Target, NADH-quinone oxidoreductase subunit C from Syntrophomonadaceae (possibly one domain of it): MQNKEMLEKLAASFGTALKIEADNFYDILVIEREKLHELCDILKNEWGFNYLVNLSSVDYKDRFEVIYHIHSIPENNKIAVKTVLDRDNPTVSTVSDIWKTADWQEREVYDLMGINFAGHPNLIRILLPDDFVGHPLRKDFKIN

Starting design, a 63-residue minibinder: MSKEEKYREFRERISKYKKLYGPEAVQKLLKAMLINPKKGSKYFKLSKKEYKELIEEILEELQ

In silico complex, binder last:
Amino acid sequence: MQNKEMLEKLAASFGTALKIEADNFYDILVIEREKLHELCDILKNEWGFNYLVNLSSVDYKDRFEVIYHIHSIPENNKIAVKTVLDRDNPTVSTVSDIWKTADWQEREVYDLMGINFAGHPNLIRILLPDDFVGHPLRKDFKIN
Amino acid sequence: MSKEEKYREFRERISKYKKLYGPEAVQKLLKAMLINPKKGSKYFKLSKKEYKELIEEILEELQ
Repeated sequence: MQNKEMLEKLAASFGTALKIEADNFYDILVIEREKLHELCDILKNEWGFNYLVNLSSVDYKDRFEVIYHIHSIPENNKIAVKTVLDRDNPTVSTVSDIWKTADWQEREVYDLMGINFAGHPNLIRILLPDDFVGHPLRKDFKIN
Repeated sequence: MSKEEKYREFRERISKYKKLYGPEAVQKLLKAMLINPKKGSKYFKLSKKEYKELIEEILEELQ
């Protein structure tokens, strides 16, 4: 119920900046990175998506994808948000002002994949030492 | 939290990374985490000894 109406309104509002896909578990909102924060704010504040379950990134040869899995509690609706970043400039706005748990999840993704979350209040490594060189989950990372 | 619960949470996080990135990437990550265990052990609420031992166990399992 909520997702069907929501998806129609979001498609109307974001136009070509938004593409709607699906997999076996989630409807997926593919959004231009410049519109990511606006979309996430709407999902939280207008549609009750109050729980950021997971934030991850995938390293493709020429780009990164960042994926957000988001639930509504107690309604138990679910949605995914995906955005594509240039591999040379992998930057997207923080959502730590929207979901508190994004603070540490963004730090983890920054630490391990090297995604820059612009506006994050304290975007520093959380697993690896401050002087560590590189991002070990990237496909081109060498340990030595 | 018990030692067993902390180990389970760590292994669940590593399992997530393995599903997303494959076992080779996880081996590289775990080796990087061993270089200086200070932040990671604190983050997972493990002693440095427990953290290192758990990482070494998982590396052995991935061989």

The site combines a helical patch (Trp104, Glu108, Leu112, Met113), a strand (Asn54 to Val58) and loop residues between Arg125 and Ile143. Binder helix 1 lies against the helical patch and the strand, helix 2 covers the loop around Phe132, Pro136 and Leu137, and helix 3 follows Arg125 to Asp130. All structures and outcomes here are computed, not measured, with effects on binding inferred from how the modelled interfaces score.

Each mutant is made from the best design so far, called the template, and compared with it. A mutation is carried forward only if its mutant improves on the template.

## Mutant 1

Changing lysine 16 to glycine, in binder helix 1, is predicted to be tolerated, with no gain. The lysine donates a hydrogen bond to target Asn54, whereas glycine has no side chain and makes no lasting contact. That bond seems to contribute little, and the starting design remains the template.

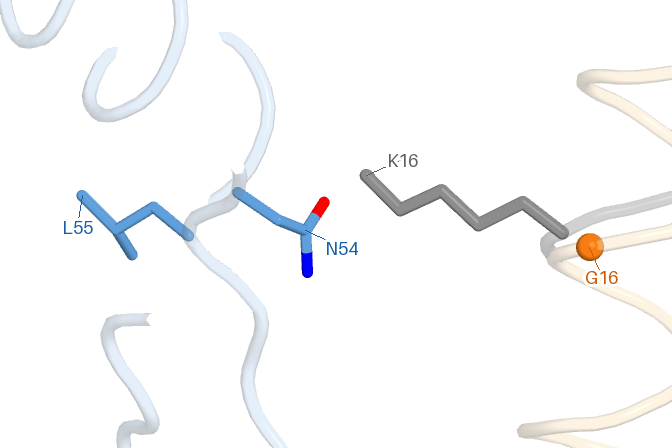
Lysine 16 to glycine near target Asn54 and Leu55, with the old side chain in gray, the new residue in orange and target residues in blue. Dashes in these pictures mark polar contacts in a single prediction; the discussion ignores those that don't recur across predictions.

## Mutant 2

Lysine 39 to arginine, in helix 3, is disfavored by the calculation. Both residues form a salt bridge with target Asp130, hydrogen-bond to the Arg125 backbone and lie against Ile126 and Leu127. Arginine adds a bond to the Leu128 backbone and contact with Arg125, while binder Tyr21 loses its packing against target Ser57. The contacts do not clearly explain the decline, though the broader guanidinium group may fit this loop less well than an amine.

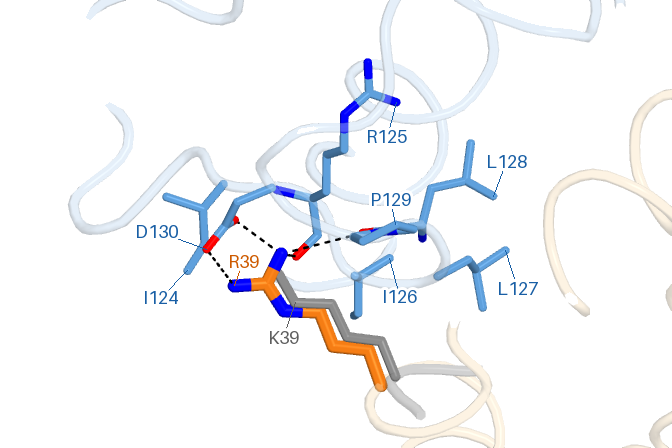
Lysine 39 to arginine, with the target segment from Ile124 to Asp130.

## Mutant 3

Leucine 29 to isoleucine, in helix 2, is predicted to be severely damaging. Either side chain meets target Leu112, Pro136 and Leu137, and binder Lys39 even gains contact with target Pro129, so no lost partner accounts for the result. Isoleucine branches closer to the backbone, which may alter how the helix sits on this hydrophobic patch.

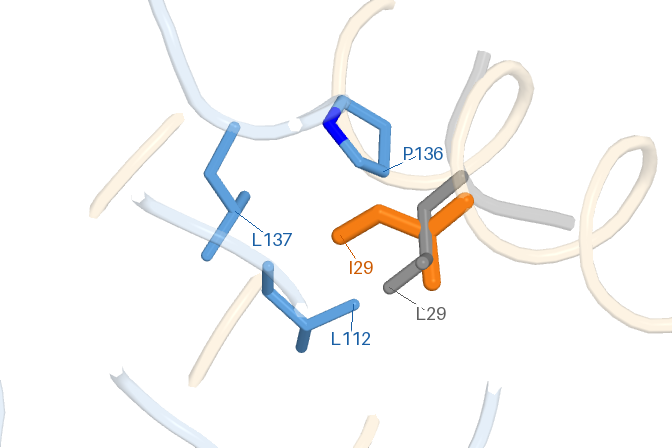
Leucine 29 to isoleucine, beside target Leu112, Pro136 and Leu137.

## Mutant 4

Arginine 13 to isoleucine in helix 1, together with lysine 31 to tyrosine in helix 2, is far inferior by the score. Arg13 rests against target Trp104 and pairs with the negative charge of Glu108, and the short, nonpolar isoleucine does neither. Tyr31 makes fuller contact with target Ile143, which the lysine only grazes. Leaving Glu108 without this polar partner could be costly, but the two mutations cannot be separated.

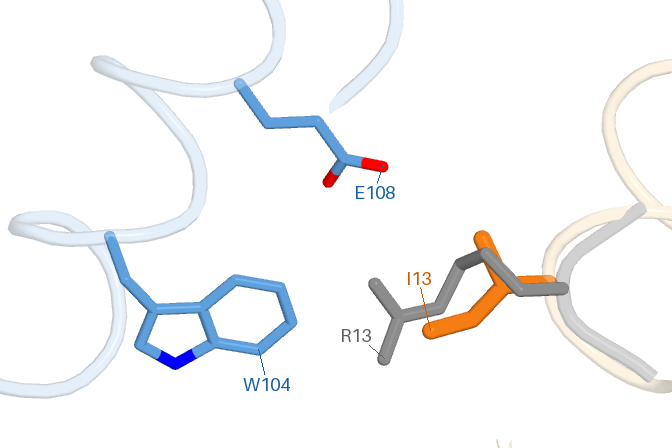
Arginine 13 to isoleucine, with target Trp104 and Glu108.

## Mutant 5

Combining arginine 13 to glutamine with alanine 32 to histidine, in helix 2, is neutral by the score. Glutamine gives up the Trp104 contact and replaces the salt bridge to target Glu108 with a hydrogen bond. His32 touches target Phe132, as alanine does. Elsewhere, binder Tyr21 loses its packing with Ser57, and binder Lys28 loses its bond to the Phe141 backbone. The salt bridge appears dispensable in this combination, but the template stays as it is.

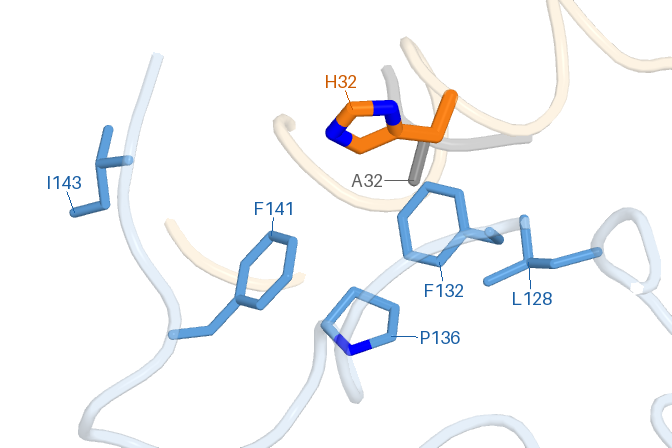
Alanine 32 to histidine, among target Leu128, Phe132, Pro136, Phe141 and Ile143.

## Mutant 6

Tyrosine 21 to histidine, in helix 1, is favored by the calculation. Tyrosine touches target Ser57, Met113 and Leu137 and hydrogen-bonds to the Ser57 backbone. Histidine keeps only the Met113 and Leu137 contacts, so no new interaction explains the gain. Its smaller ring may cover these hydrophobic residues without crowding the strand. This mutant becomes the template.

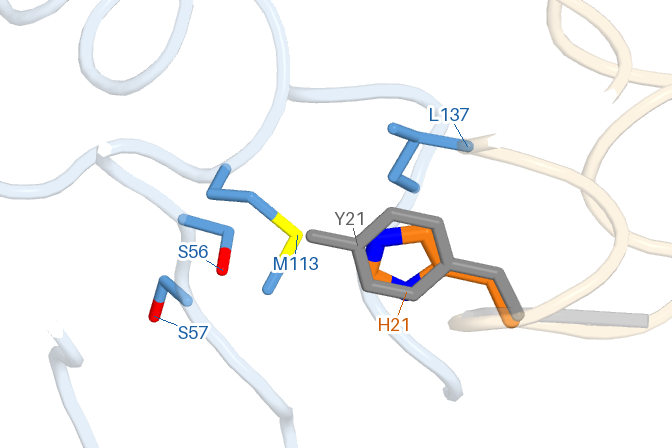
Tyrosine 21 to histidine, with target Ser56, Ser57, Met113 and Leu137.

## Mutant 7

Tyrosine 43 to glutamine, in helix 3, is expected neither to help nor to hurt. In the His21 template, the tyrosine lies against target Trp104, Ile126 and Leu127 and hydrogen-bonds to Glu108. Glutamine retains only Ile126 and Leu127, which suggests that the ring's reach to the helical patch is not essential.

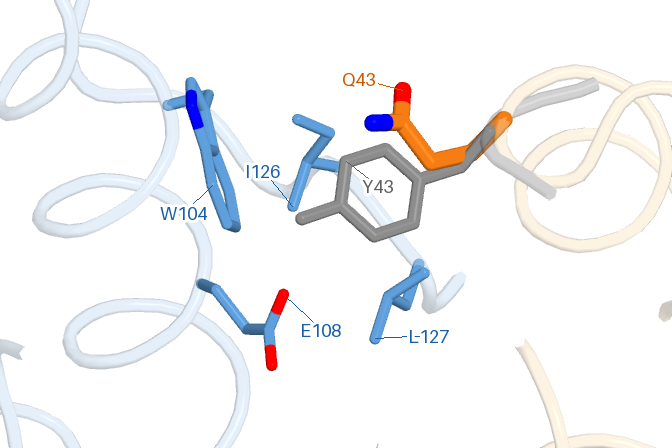
Tyrosine 43 to glutamine, near target Trp104, Glu108, Ile126 and Leu127.

## Mutant 8

The calculation strongly disfavors asparagine 36 to valine, in the loop between helices 2 and 3. Both residues touch target Pro129, and binder Ile35 gains contact with Ile143. However, nearby binder Lys39 loses its bond to the Arg125 backbone, its contact with Leu127 and its salt bridge to Asp130. Asparagine often stabilizes turns that suit branched valine poorly, so it may serve here to position helix 3.

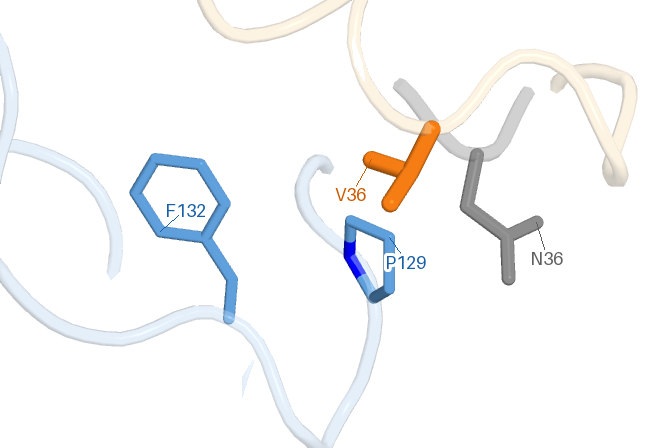
Asparagine 36 to valine, beside target Pro129 and Phe132.

## Mutant 9

Leucine 20 to lysine, in helix 1, is expected to hurt. Leucine only brushes target Ser56, whereas the longer lysine lies along Ser56 and Val58, and binder Ile35 gains contact with Phe132. Added contact is evidently not enough, perhaps because it brings a charge to the strand without an acidic partner.

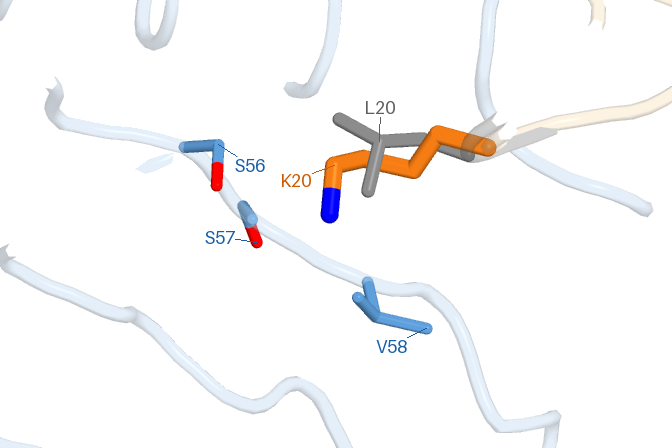
Leucine 20 to lysine, alongside target Ser56, Ser57 and Val58.

## Mutant 10

Leucine 29 to asparagine is inferior by the score. The amide still reaches target Leu112, Pro136 and Leu137, but their nonpolar side chains cannot satisfy its hydrogen bonding. Binder Tyr17 loses its packing with Glu108, and the backbone hydrogen bond between binder Gly40 and target Leu127 disappears. New contacts of binder Ile35 with Phe132 and Tyr43 with Glu108 do not compensate. Since isoleucine also fares badly, leucine's shape probably matters as well as its hydrophobicity.

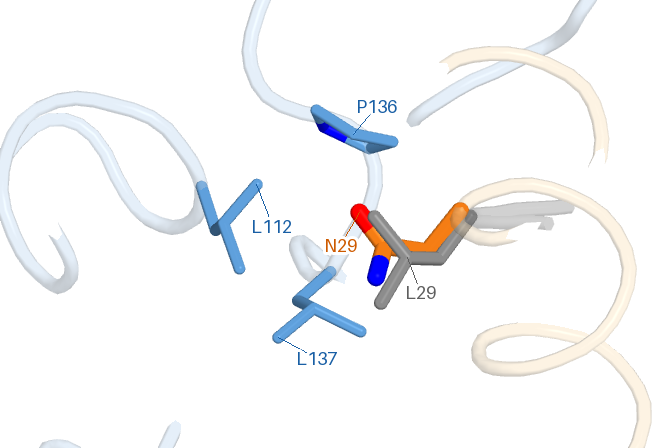
Leucine 29 to asparagine, with target Leu112, Pro136 and Leu137.

## Mutant 11

Alanine 32 to glycine, paired with lysine 39 to glutamate, is predicted to be highly damaging. Alanine sits against target Phe132 and Pro136, while glycine only skims Leu128, Pro129 and Phe132. Glu39 loses the lysine's interactions with Arg125, Leu127 and Asp130, keeping just a faint touch on Ile126. Binder Gly40 also loses its bond to Leu127, although binder Ala25, Ile35 and Tyr43 gain contacts. Repulsion from Asp130 and a helix loosened by glycine are both plausible causes, and neither is isolated.

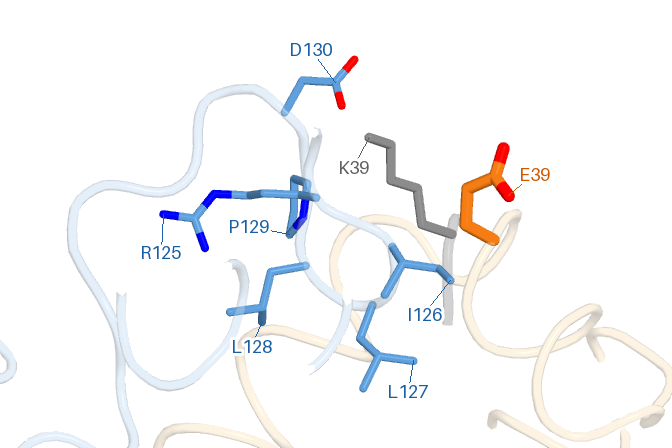
Lysine 39 to glutamate, with the target segment from Arg125 to Asp130.

## Mutant 12

Arginine 13 to glutamine, now on its own, is predicted to be tolerated. The Trp104 contact and the salt bridge both go, and glutamine this time hardly reaches target Glu108. The arginine's interactions therefore seem to add little, so their loss alone is unlikely to explain mutant 4. The template keeps arginine.

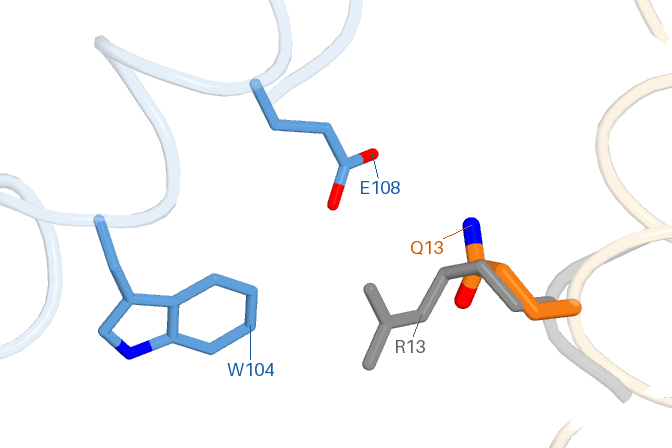
Arginine 13 to glutamine, near target Trp104 and Glu108.

## Mutant 13

Alanine 32 to tryptophan with asparagine 36 to isoleucine is expected to hurt badly. Tryptophan keeps target Phe132 and trades Pro136 for Ile143, while Ile36 adds Leu128 to the Pro129 contact. Binder Lys28 loses both its packing and its backbone bond with Phe141, and packing against Glu108 passes from binder Tyr17 to Tyr43. The bulky indole may displace Lys28, but isoleucine resembles the valine already disfavored at position 36, so either mutation could be responsible.

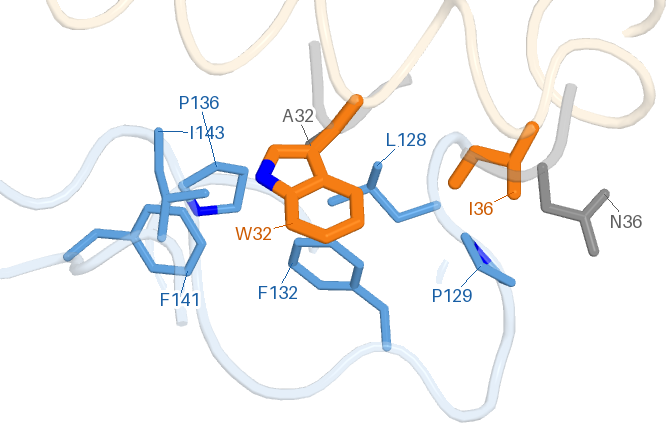
Alanine 32 to tryptophan and asparagine 36 to isoleucine, with target Leu128, Pro129, Phe132, Pro136, Phe141 and Ile143.

## Mutant 14

By the score, lysine 16 to glutamate is on a par with the template. The hydrogen bond to target Asn54 dwindles to a marginal contact. With both glycine and a reversed charge tolerated, this position appears to matter little to the interface.

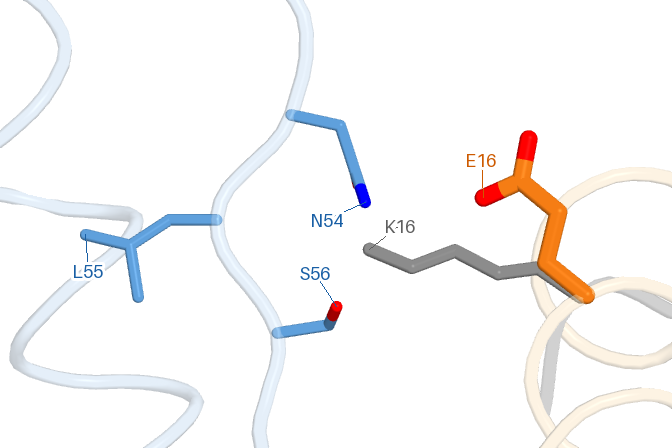
Lysine 16 to glutamate, beside target Asn54, Leu55 and Ser56.

## Mutant 15

Alanine 25 to glutamine together with alanine 32 to valine, both in helix 2, is predicted to be advantageous. Ala25 scarcely reaches target Pro136 and Leu137, whereas glutamine extends along Leu137 and Arg138 and hydrogen-bonds to the Arg138 backbone. Valine keeps Phe132, gives up Pro136 and gains Leu128 and Phe141. A polar group meeting the loop backbone and a modest hydrophobe filling a nonpolar pocket could each contribute, and their shares are unknown. Both mutations join His21 in the template.

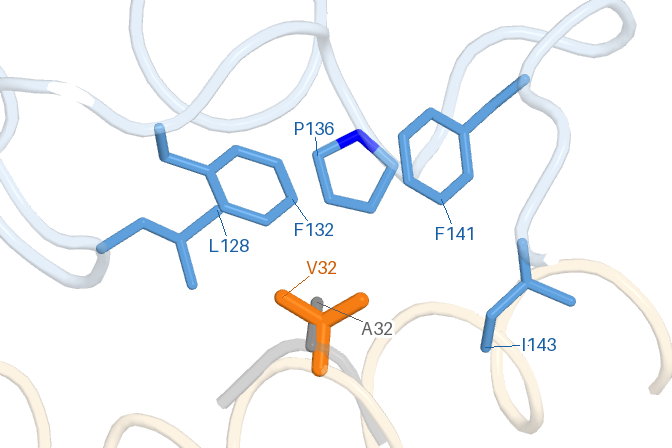
Alanine 32 to valine, among target Leu128, Phe132, Pro136, Phe141 and Ile143.

## Mutant 16

Tyrosine 43 to glutamine, repeated on the new template, is again predicted to be tolerated. Contact with target Trp104 and Glu108 is lost, including the hydrogen bond, while Ile126 and Leu127 stay covered. The repeat supports the view that an aromatic ring is optional here, though tyrosine is retained.

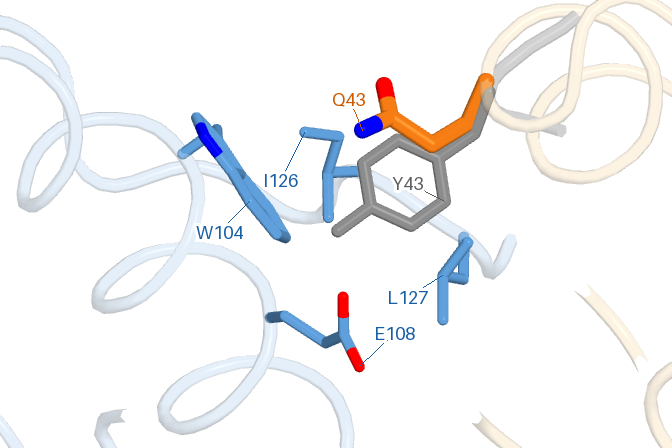
Tyrosine 43 to glutamine, with target Trp104, Glu108, Ile126 and Leu127.

## Mutant 17

Serine 15 to alanine, in helix 1, is neither favored nor disfavored by the calculation. Neither residue makes sustained contact with the target, and alanine's greater helix propensity brings no evident benefit.

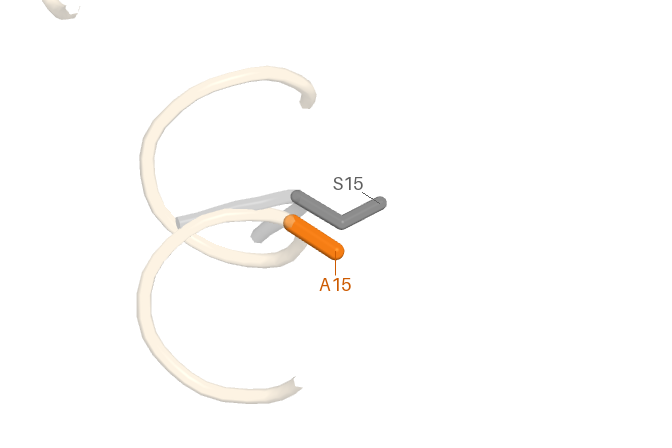
Serine 15 to alanine, with no target residue close enough to be drawn.

## Final design and requirements of the site

The best design is mutant 15, which carries tyrosine 21 to histidine, alanine 25 to glutamine and alanine 32 to valine. It is far superior to the starting design by the score, and its interface is predicted with confidence.

Final sequence: MSKEEKYREFRERISKYKKLHGPEQVQKLLKVMLINPKKGSKYFKLSKKEYKELIEEILEELQ

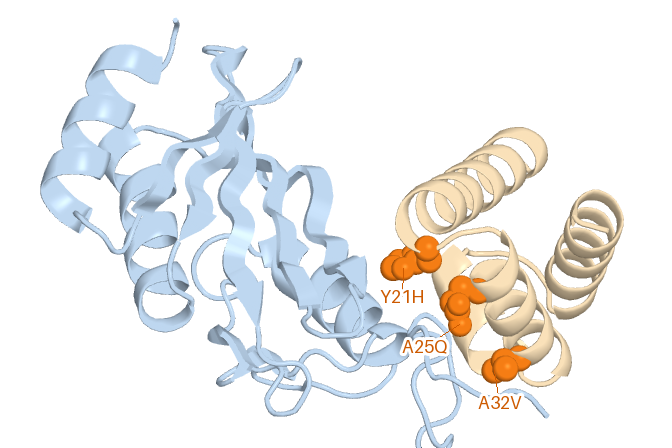
The final complex, with the target in pale blue, the binder in pale orange and the side chains that differ from the start as orange spheres.

The predictions favor a well-fitted hydrophobic center. Binder position 29 prefers leucine against target Leu112, Pro136 and Leu137, and position 21 prefers histidine to tyrosine beside Met113 and Leu137. A compact valine at 32, facing Leu128, Phe132 and Phe141, is favored jointly with a glutamine at 25 that reaches the Arg138 backbone.

Along the target's Arg125 to Asp130 loop, the predictions favor lysine at binder position 39, with asparagine at 36 probably holding it in place. Binder Tyr17, Lys28, Gly40 and Phe44 also line the modelled interface, bonding to Glu108, the Phe141 backbone and the Leu127 backbone or, for Phe44, resting on Leu127, but they were never mutated. There is more freedom at 15 and 16, and glutamine is tolerated at 13 and 43.

The calculations argue against isoleucine or asparagine at 29, valine at 36, arginine at 39 and lysine at 20. Glycine or tryptophan at 32, isoleucine at 13 or 36, tyrosine at 31 and glutamate at 39 are suspect, but appear only in disfavored pairs. Across the site, the predictions appear to reward side chains of suitable shape and polarity more than additional contact.